# Antibody substitutions against ribosomal protein uL22

The target is bacterial large ribosomal subunit protein uL22: MEVRAIYKMARISPFKSRDVARSIKGMDARDAFNVLAFYPKKAARLIRKTLGSAIANAENNHNLRAQDLYVKGVFVDEGPKFRRYQPKARGSAGIIRKRTAHICVVLDEKENKS

The starting antibody Fv, numbered sequentially along each chain, is: VH: QVQLQESGPGLVKPSETLSLTCTVSGFSVSDYEWHWVRQAPGKGLEWLGVIDDDGNTNYNTPFTSRLTISVDTSKNQFSLKLSSVTAADTAVYYCARESLLNFEHWGQGTLVTVSS VL: EIVLTQSPDFQSVTPKEKVTITCRASQSIDAPIHWYQQKPDQSPKLLIKHRSYRASGIPSRFSGSGSGTDFTLTINSLEAEDAATYYCQQTLNLLGTFGQGTKLEIK

Here is the predicted structure of the unmutated complex.
Amino acid sequence: MEVRAIYKMARISPFKSRDVARSIKGMDARDAFNVLAFYPKKAARLIRKTLGSAIANAENNHNLRAQDLYVKGVFVDEGPKFRRYQPKARGSAGIIRKRTAHICVVLDEKENKS
Amino acid sequence: QVQLQESGPGLVKPSETLSLTCTVSGFSVSDYEWHWVRQAPGKGLEWLGVIDDDGNTNYNTPFTSRLTISVDTSKNQFSLKLSSVTAADTAVYYCARESLLNFEHWGQGTLVTVSS
Amino acid sequence: EIVLTQSPDFQSVTPKEKVTITCRASQSIDAPIHWYQQKPDQSPKLLIKHRSYRASGIPSRFSGSGSGTDFTLTINSLEAEDAATYYCQQTLNLLGTFGQGTKLEIK
Repeated sequence: MEVRAIYKMARISPFKSRDVARSIKGMDARDAFNVLAFYPKKAARLIRKTLGSAIANAENNHNLRAQDLYVKGVFVDEGPKFRRYQPKARGSAGIIRKRTAHICVVLDEKENKS
Repeated sequence: QVQLQESGPGLVKPSETLSLTCTVSGFSVSDYEWHWVRQAPGKGLEWLGVIDDDGNTNYNTPFTSRLTISVDTSKNQFSLKLSSVTAADTAVYYCARESLLNFEHWGQGTLVTVSS
Repeated sequence: EIVLTQSPDFQSVTPKEKVTITCRASQSIDAPIHWYQQKPDQSPKLLIKHRSYRASGIPSRFSGSGSGTDFTLTINSLEAEDAATYYCQQTLNLLGTFGQGTKLEIK
């Protein structure tokens, strides 16, 4: 049984997010949650928050235990770019586009050991 | 497809500055965190320091006064400078890319000898 | 500062034996401990990440375990190509440190 959570419009680089996603794919859900706490970057923090939501959904809505779940995938889709004014060197303002991403964490039940 | 290549002089005189460059291909140097590690002949691995994607550095305690790590985004490179070298700084120097707190990608290493 | 102490420093081993290498940390580490293999004249190669997860392409005979201060790398049924030096590494708070290394040789 798959359980998922989505964090839309995250203000993070897609490249960094996909590196984190690849790194935790296949991990035990609790292990992934703990590992992400040690990486002090925004991408890891946001993916960890989304993973926590997916675990809570599994426990609260599907009566599953976190110990029985693994990270089936973390999917990062490019989101809309925000327009933002930022001062340039020498004091003039310019328009900058900030990248966003949609983060989806998918958990699944572990297979039986045999 | 990720490739890291160390380059620089193989021989450095005592008291001078050891300077190495790591050229990165396959990824932008500005999107990752980059490490230097060295290994003296016959000895173990010694972590030197890191530069993150925001340009912040952290150096191993013995090197805080002598080590500088920097990034050149226009050349897709990052660099090591170690000042006031002695024979104890003779080692193979590796550059490495961090992937969620571990070093998945390493350069081939370059030997630097400190000798008169 | 976290100090990692490996044991043994050196071990001469017979093919097909089970080999266990230990790494003891001077303070508790939960997750960011990693294992590397280094063959002569080669760069280190990531074997085990985050205590127990094999890196891509690593044979199933390699496994990692442990918690707190005590961690192990196990090679179940050693092969001749496994003769190498093995290092544990911690990356808690981004200040990486390595154990002193464990050299395995084939009898």

All structures and outcomes here are a model's predictions, and none has been checked by experiment.

## Light D30G

What happens when light D30 in CDR-L1 becomes glycine?

The model finds this candidate far less likely to bind than its parent, the starting design. Light D30 has no stable target contact, and the glycine version cannot be placed reliably, so contacts do not explain the drop.

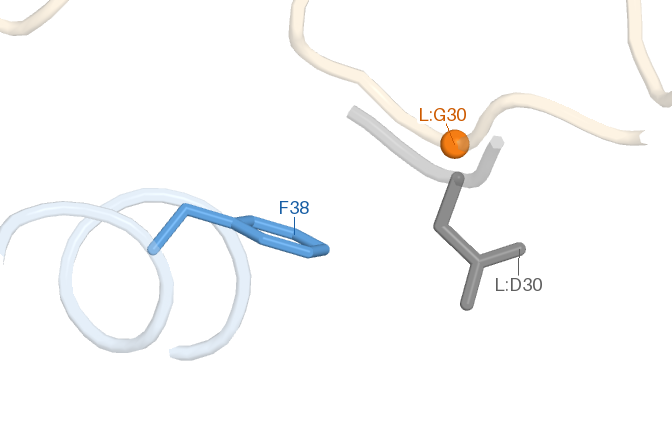
Light D30G, with the old side chain gray, the new residue orange and target F38 blue. These views use one predicted model apiece and draw its polar contacts as dashes; the text follows the consensus of the predictions, so the two can differ.

## Light I29N

How does asparagine compare with light I29 in CDR-L1?

Predicted binding becomes far more likely, and this candidate becomes the parent. The isoleucine makes no lasting contact, and the asparagine only grazes target F38. Elsewhere, heavy E33 gains packing and a hydrogen bond with target Y39, and light P32 reaches target V35. The benefit may be indirect, through loop shape.

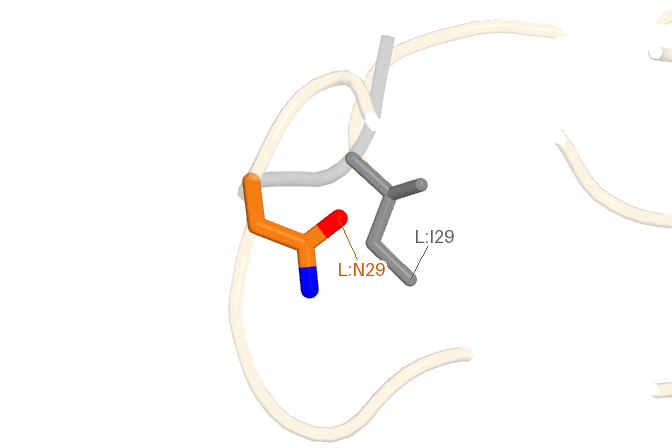
Light I29N, with no target residue near enough to draw.

## Light Y53W

What does tryptophan do in place of light Y53 in CDR-L2?

By the model, binding is far less likely. Tyrosine rests against target M27 and D31 and hydrogen-bonds to D31 and the D28 backbone. Tryptophan lies against target G26, M27 and D28 but makes neither bond, suggesting that a larger ring cannot replace those polar contacts.

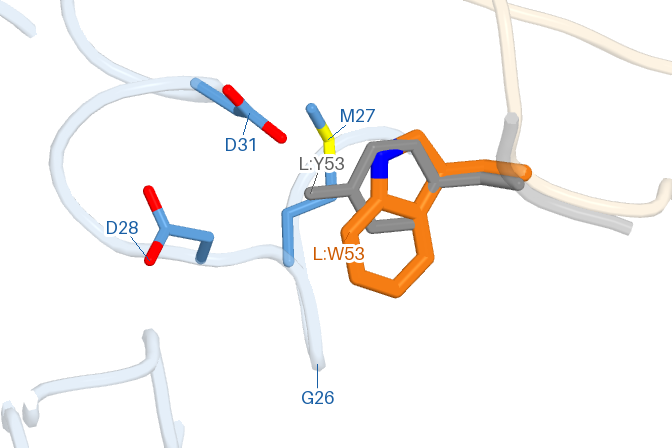
Light Y53W with target G26, M27, D28 and D31.

## Heavy S99D

What if heavy S99 in CDR-H3 becomes aspartate?

The predicted chance of binding falls sharply. Serine hydrogen-bonds to target D19 and S23. Aspartate loses both bonds and brings a negative charge close to D19, which probably repels it. Heavy D52 also stops packing against target K41.

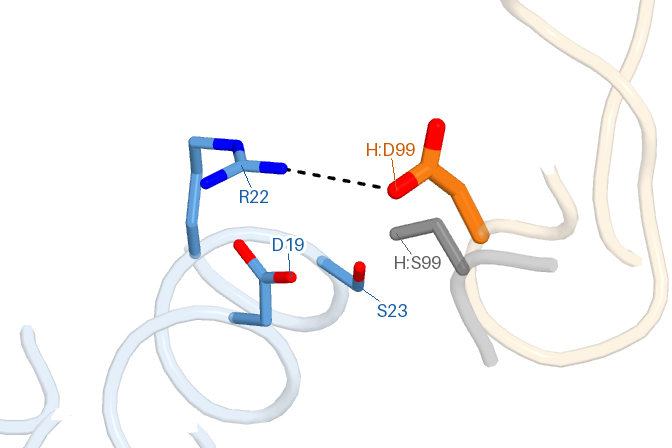
Heavy S99D with target D19, R22 and S23.

## Heavy L100Y

How does tyrosine fare in place of heavy L100 in CDR-H3?

The model rates it far less likely to bind. Leucine nestles among target S23, V35, L36 and Y39, while tyrosine keeps only S23 and Y39. Heavy E33 also loses its packing with target Y39, and heavy D52 its packing and salt bridge with target K41. The ring seems too bulky here.

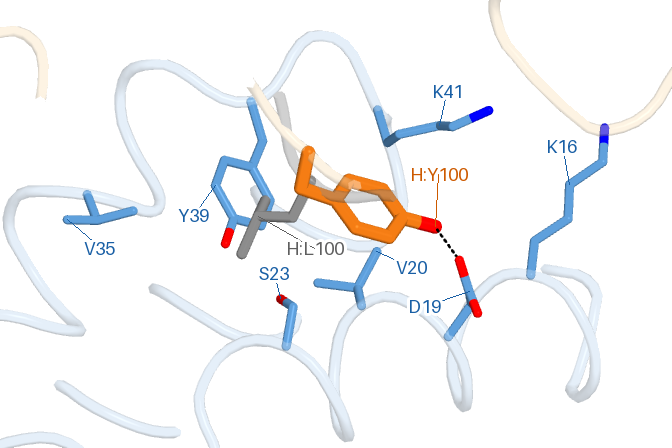
Heavy L100Y with target residues including S23, V35, Y39 and K41.

## Heavy D53H

What follows when histidine replaces heavy D53 in CDR-H2?

Binding is less likely, by the model. Aspartate forms salt bridges with target K16 and K41, whereas histidine merely leans on K41. Heavy D52 loses its hold on that lysine too, and heavy E33 its packing with target Y39. The two lysines appear to favor an acidic partner.

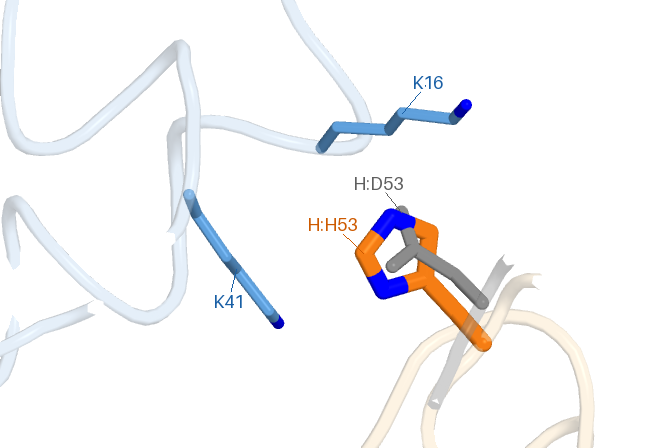
Heavy D53H with target K16 and K41.

## Heavy F27L

What is the effect of leucine at heavy F27 in CDR-H1?

The candidate is about as likely to bind in the model, and the parent stays. Neither side chain holds a contact with the target, consistent with a hydrophobic swap outside the binding surface.

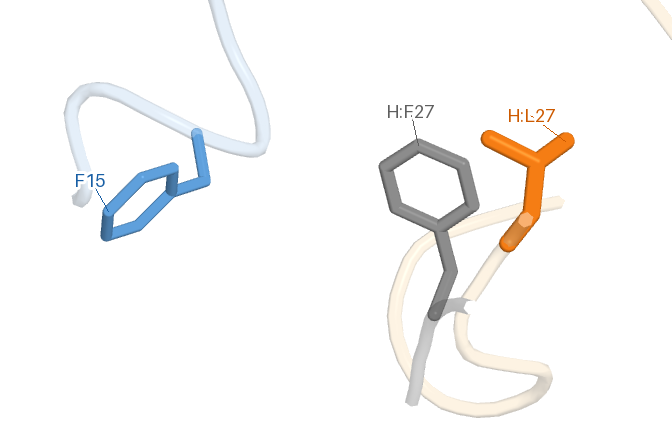
Heavy F27L with target F15.

## Light P32Y

How does tyrosine compare with light P32 in CDR-L1?

It makes predicted binding far less likely. Proline touches target V35 and F38, but tyrosine touches only V35. Besides losing that contact, the substitution replaces a compact, rigid residue with a bulky one, which may unsettle the loop.

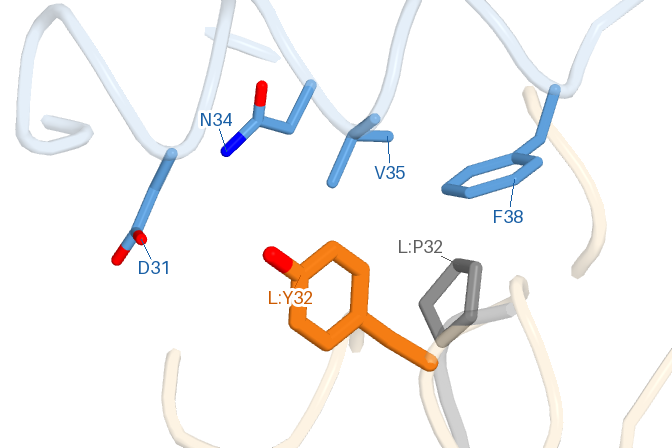
Light P32Y with target D31, N34, V35 and F38.

## Heavy L101F

What happens with phenylalanine at heavy L101 in CDR-H3?

The modelled likelihood of binding drops steeply. Leucine sits against target F38 and Y39, while phenylalanine yields no dependable arrangement of the complex. Crowding by the larger ring is plausible, but there are no reliable new contacts to confirm it.

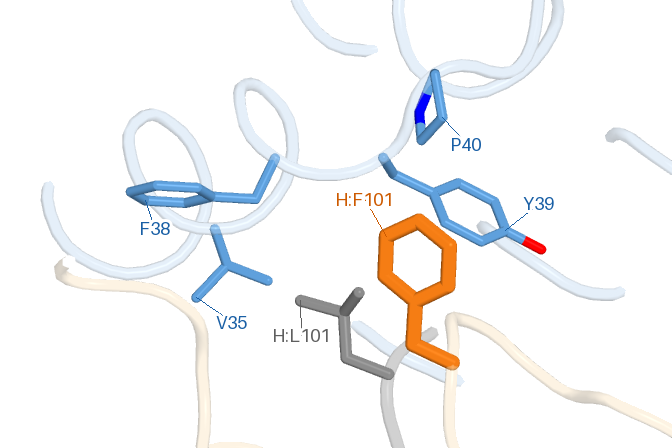
Heavy L101F with target V35, F38, Y39 and P40.

## Light A31L

What if light A31 in CDR-L1 grows to leucine?

The model considers binding less likely. Both residues rest on target F38, so the extra bulk finds no new partner. The contacts do not explain the decline, though space may be tight.

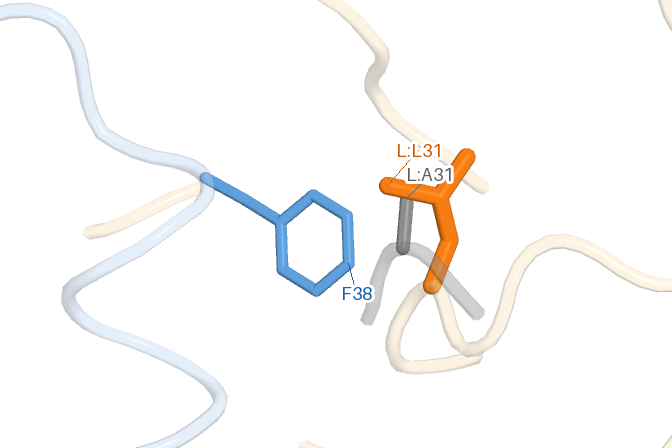
Light A31L with target F38.

## Light H50M

How does methionine fare in place of light H50 in CDR-L2?

This candidate is less likely to bind, by the model. Either side chain meets target M27 and V35, leaving the cause unclear. Histidine's flat ring may fit better than a flexible chain.

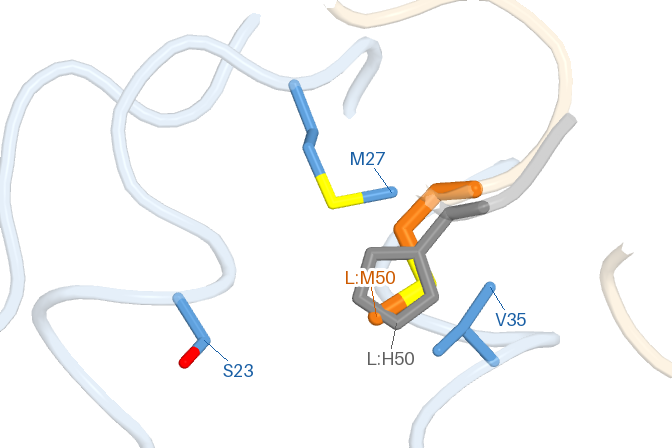
Light H50M with target S23, M27 and V35.

## Light L95R

What does arginine do at light L95 in CDR-L3?

The model finds binding more likely, so L95R joins light I29N in the parent. Neither residue contacts the target consistently, and heavy E33 even loses its salt bridge with target K41. The contacts leave this gain unexplained.

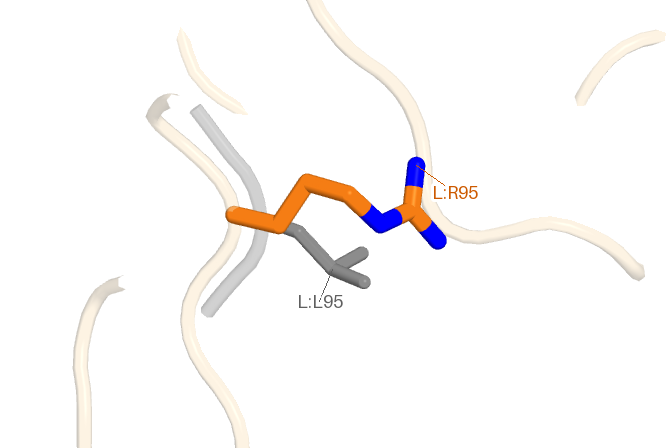
Light L95R, with no target residue near enough to draw.

## Light D30G again

How does glycine at light D30 fare in the current parent?

Predicted binding is about equally likely, and the substitution is not kept. Aspartate now lies against target F38, which glycine only brushes. That packing seems dispensable, and the earlier penalty evidently depends on the rest of the antibody sequence.

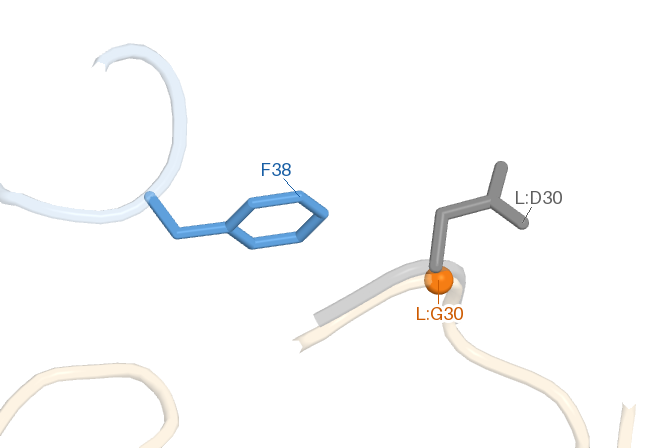
Light D30G with target F38.

## Heavy E33D

What follows from shortening heavy E33 in CDR-H1 to aspartate?

The modelled chance of binding hardly moves, and the parent stays. Glutamate hydrogen-bonds to target Y39 and packs against Y39 and K41. Aspartate instead forms a salt bridge with K41, while heavy D52 loses its contacts with that lysine and heavy D53 its bridge to target K16. The gain and losses may roughly cancel.

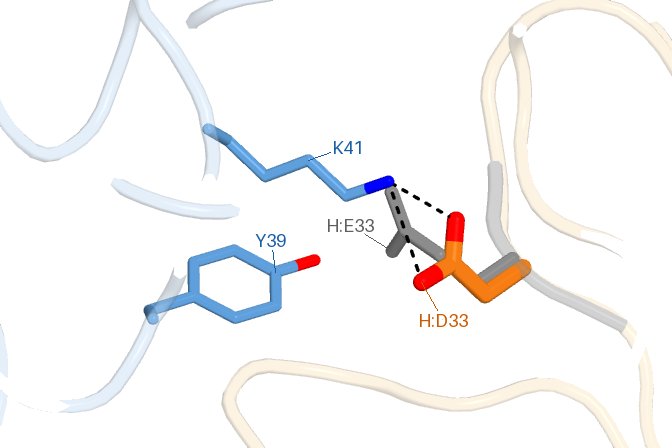
Heavy E33D with target Y39 and K41.

## Heavy S99D again

What does aspartate at heavy S99 do in the current parent?

Once more, the model makes binding far less likely. Serine's hydrogen bonds to target D19 and S23 disappear, and aspartate finds no stable partner. Heavy Y32 gains a hydrogen bond to target D19 and heavy E33 a salt bridge to target K41, apparently without compensating.

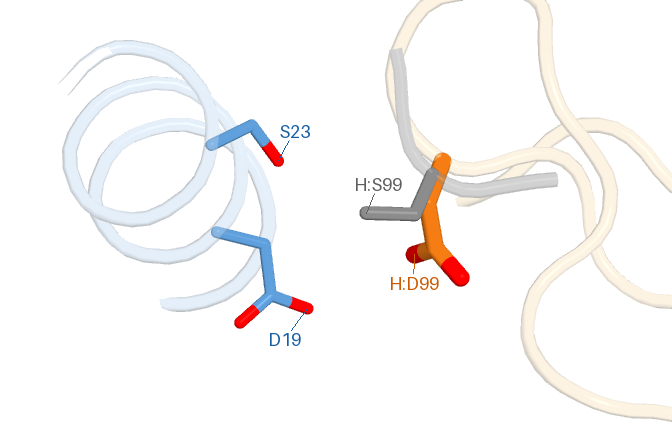
Heavy S99D with target D19 and S23.

## Heavy E98L

What if leucine replaces heavy E98 in CDR-H3?

Binding becomes more likely, by the model, and E98L is carried into the parent. Both residues only skim target D19 and Y39. Light L94 gains packing with target Y39, while heavy S99 loses its bond to target S23 and heavy L100 its contact with target L36. Removing a negative charge near target D19 may account for the benefit.

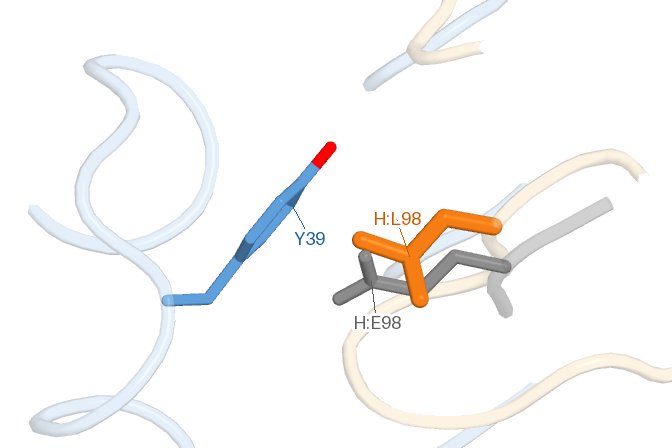
Heavy E98L with target Y39.

## Light D30G a third time

How does glycine at light D30 compare with the parent now?

The predicted likelihood of binding is essentially unchanged, and aspartate stays. Both residues make only glancing contact with target F38. Light P32 loses its packing with F38 at no evident cost, so that loss alone probably does not explain the light P32Y result.

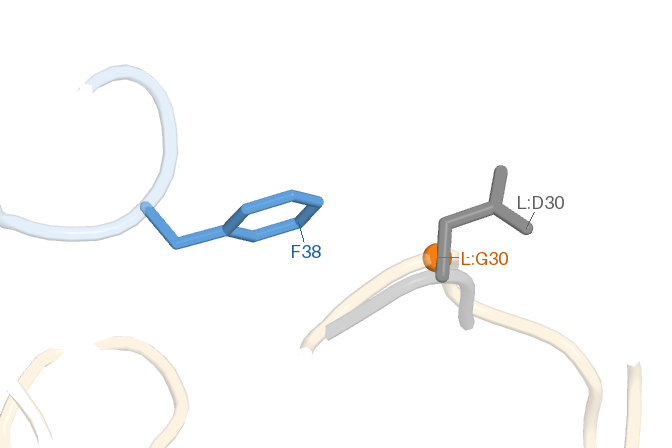
Light D30G with target F38.

## Heavy N102L

What happens when heavy N102 in CDR-H3 becomes leucine?

The model judges the candidate less likely to bind. Neither residue keeps a contact with the target, but heavy D54 loses a salt bridge with target K41. The effect may be indirect, through the positioning of the loops.

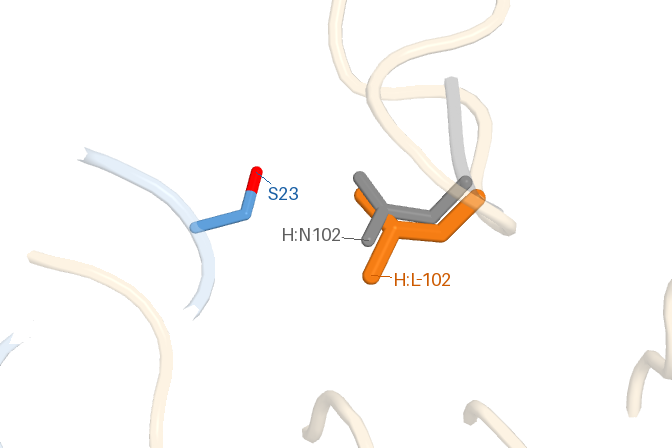
Heavy N102L with target S23.

## Light I29N, light L95R and heavy E98L together

The best design carries these three substitutions. By the model it is far more likely to bind than the start, and its interface is predicted with confidence.

Its sequence is: VH: QVQLQESGPGLVKPSETLSLTCTVSGFSVSDYEWHWVRQAPGKGLEWLGVIDDDGNTNYNTPFTSRLTISVDTSKNQFSLKLSSVTAADTAVYYCARLSLLNFEHWGQGTLVTVSS VL: EIVLTQSPDFQSVTPKEKVTITCRASQSNDAPIHWYQQKPDQSPKLLIKHRSYRASGIPSRFSGSGSGTDFTLTINSLEAEDAATYYCQQTLNLRGTFGQGTKLEIK

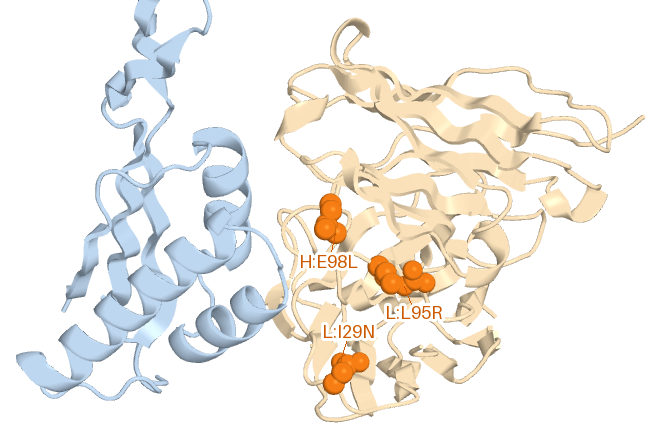
The whole final complex, with the target pale blue, the binder pale orange and the side chains that differ from the start as orange spheres.

The predictions favor modestly sized nonpolar side chains against target V35, F38 and Y39. Heavy L100 and L101 and light A31 and P32 fill this role, and every enlargement tried at those positions makes predicted binding less likely. Light L92 and L94 extend the packing across target F38, Y39 and P40.

Around target M27 and D31, the model prefers light H50 to methionine and hydrogen-bonding light Y53 to tryptophan, with light R51 supplying a salt bridge. Target K16 and K41 call for acidic partners, provided by heavy E33, D52, D53 and D54. Either acid serves at heavy position 33, but histidine is a poorer choice at 53.

Near target D19, which pairs with heavy R97, the predictions favor avoiding negative charge: serine over aspartate at heavy 99, and leucine over glutamate at heavy 98. They also favor light N29, light R95 and heavy N102, which make little or no direct contact, so positions just outside the interface deserve as much care as those within it.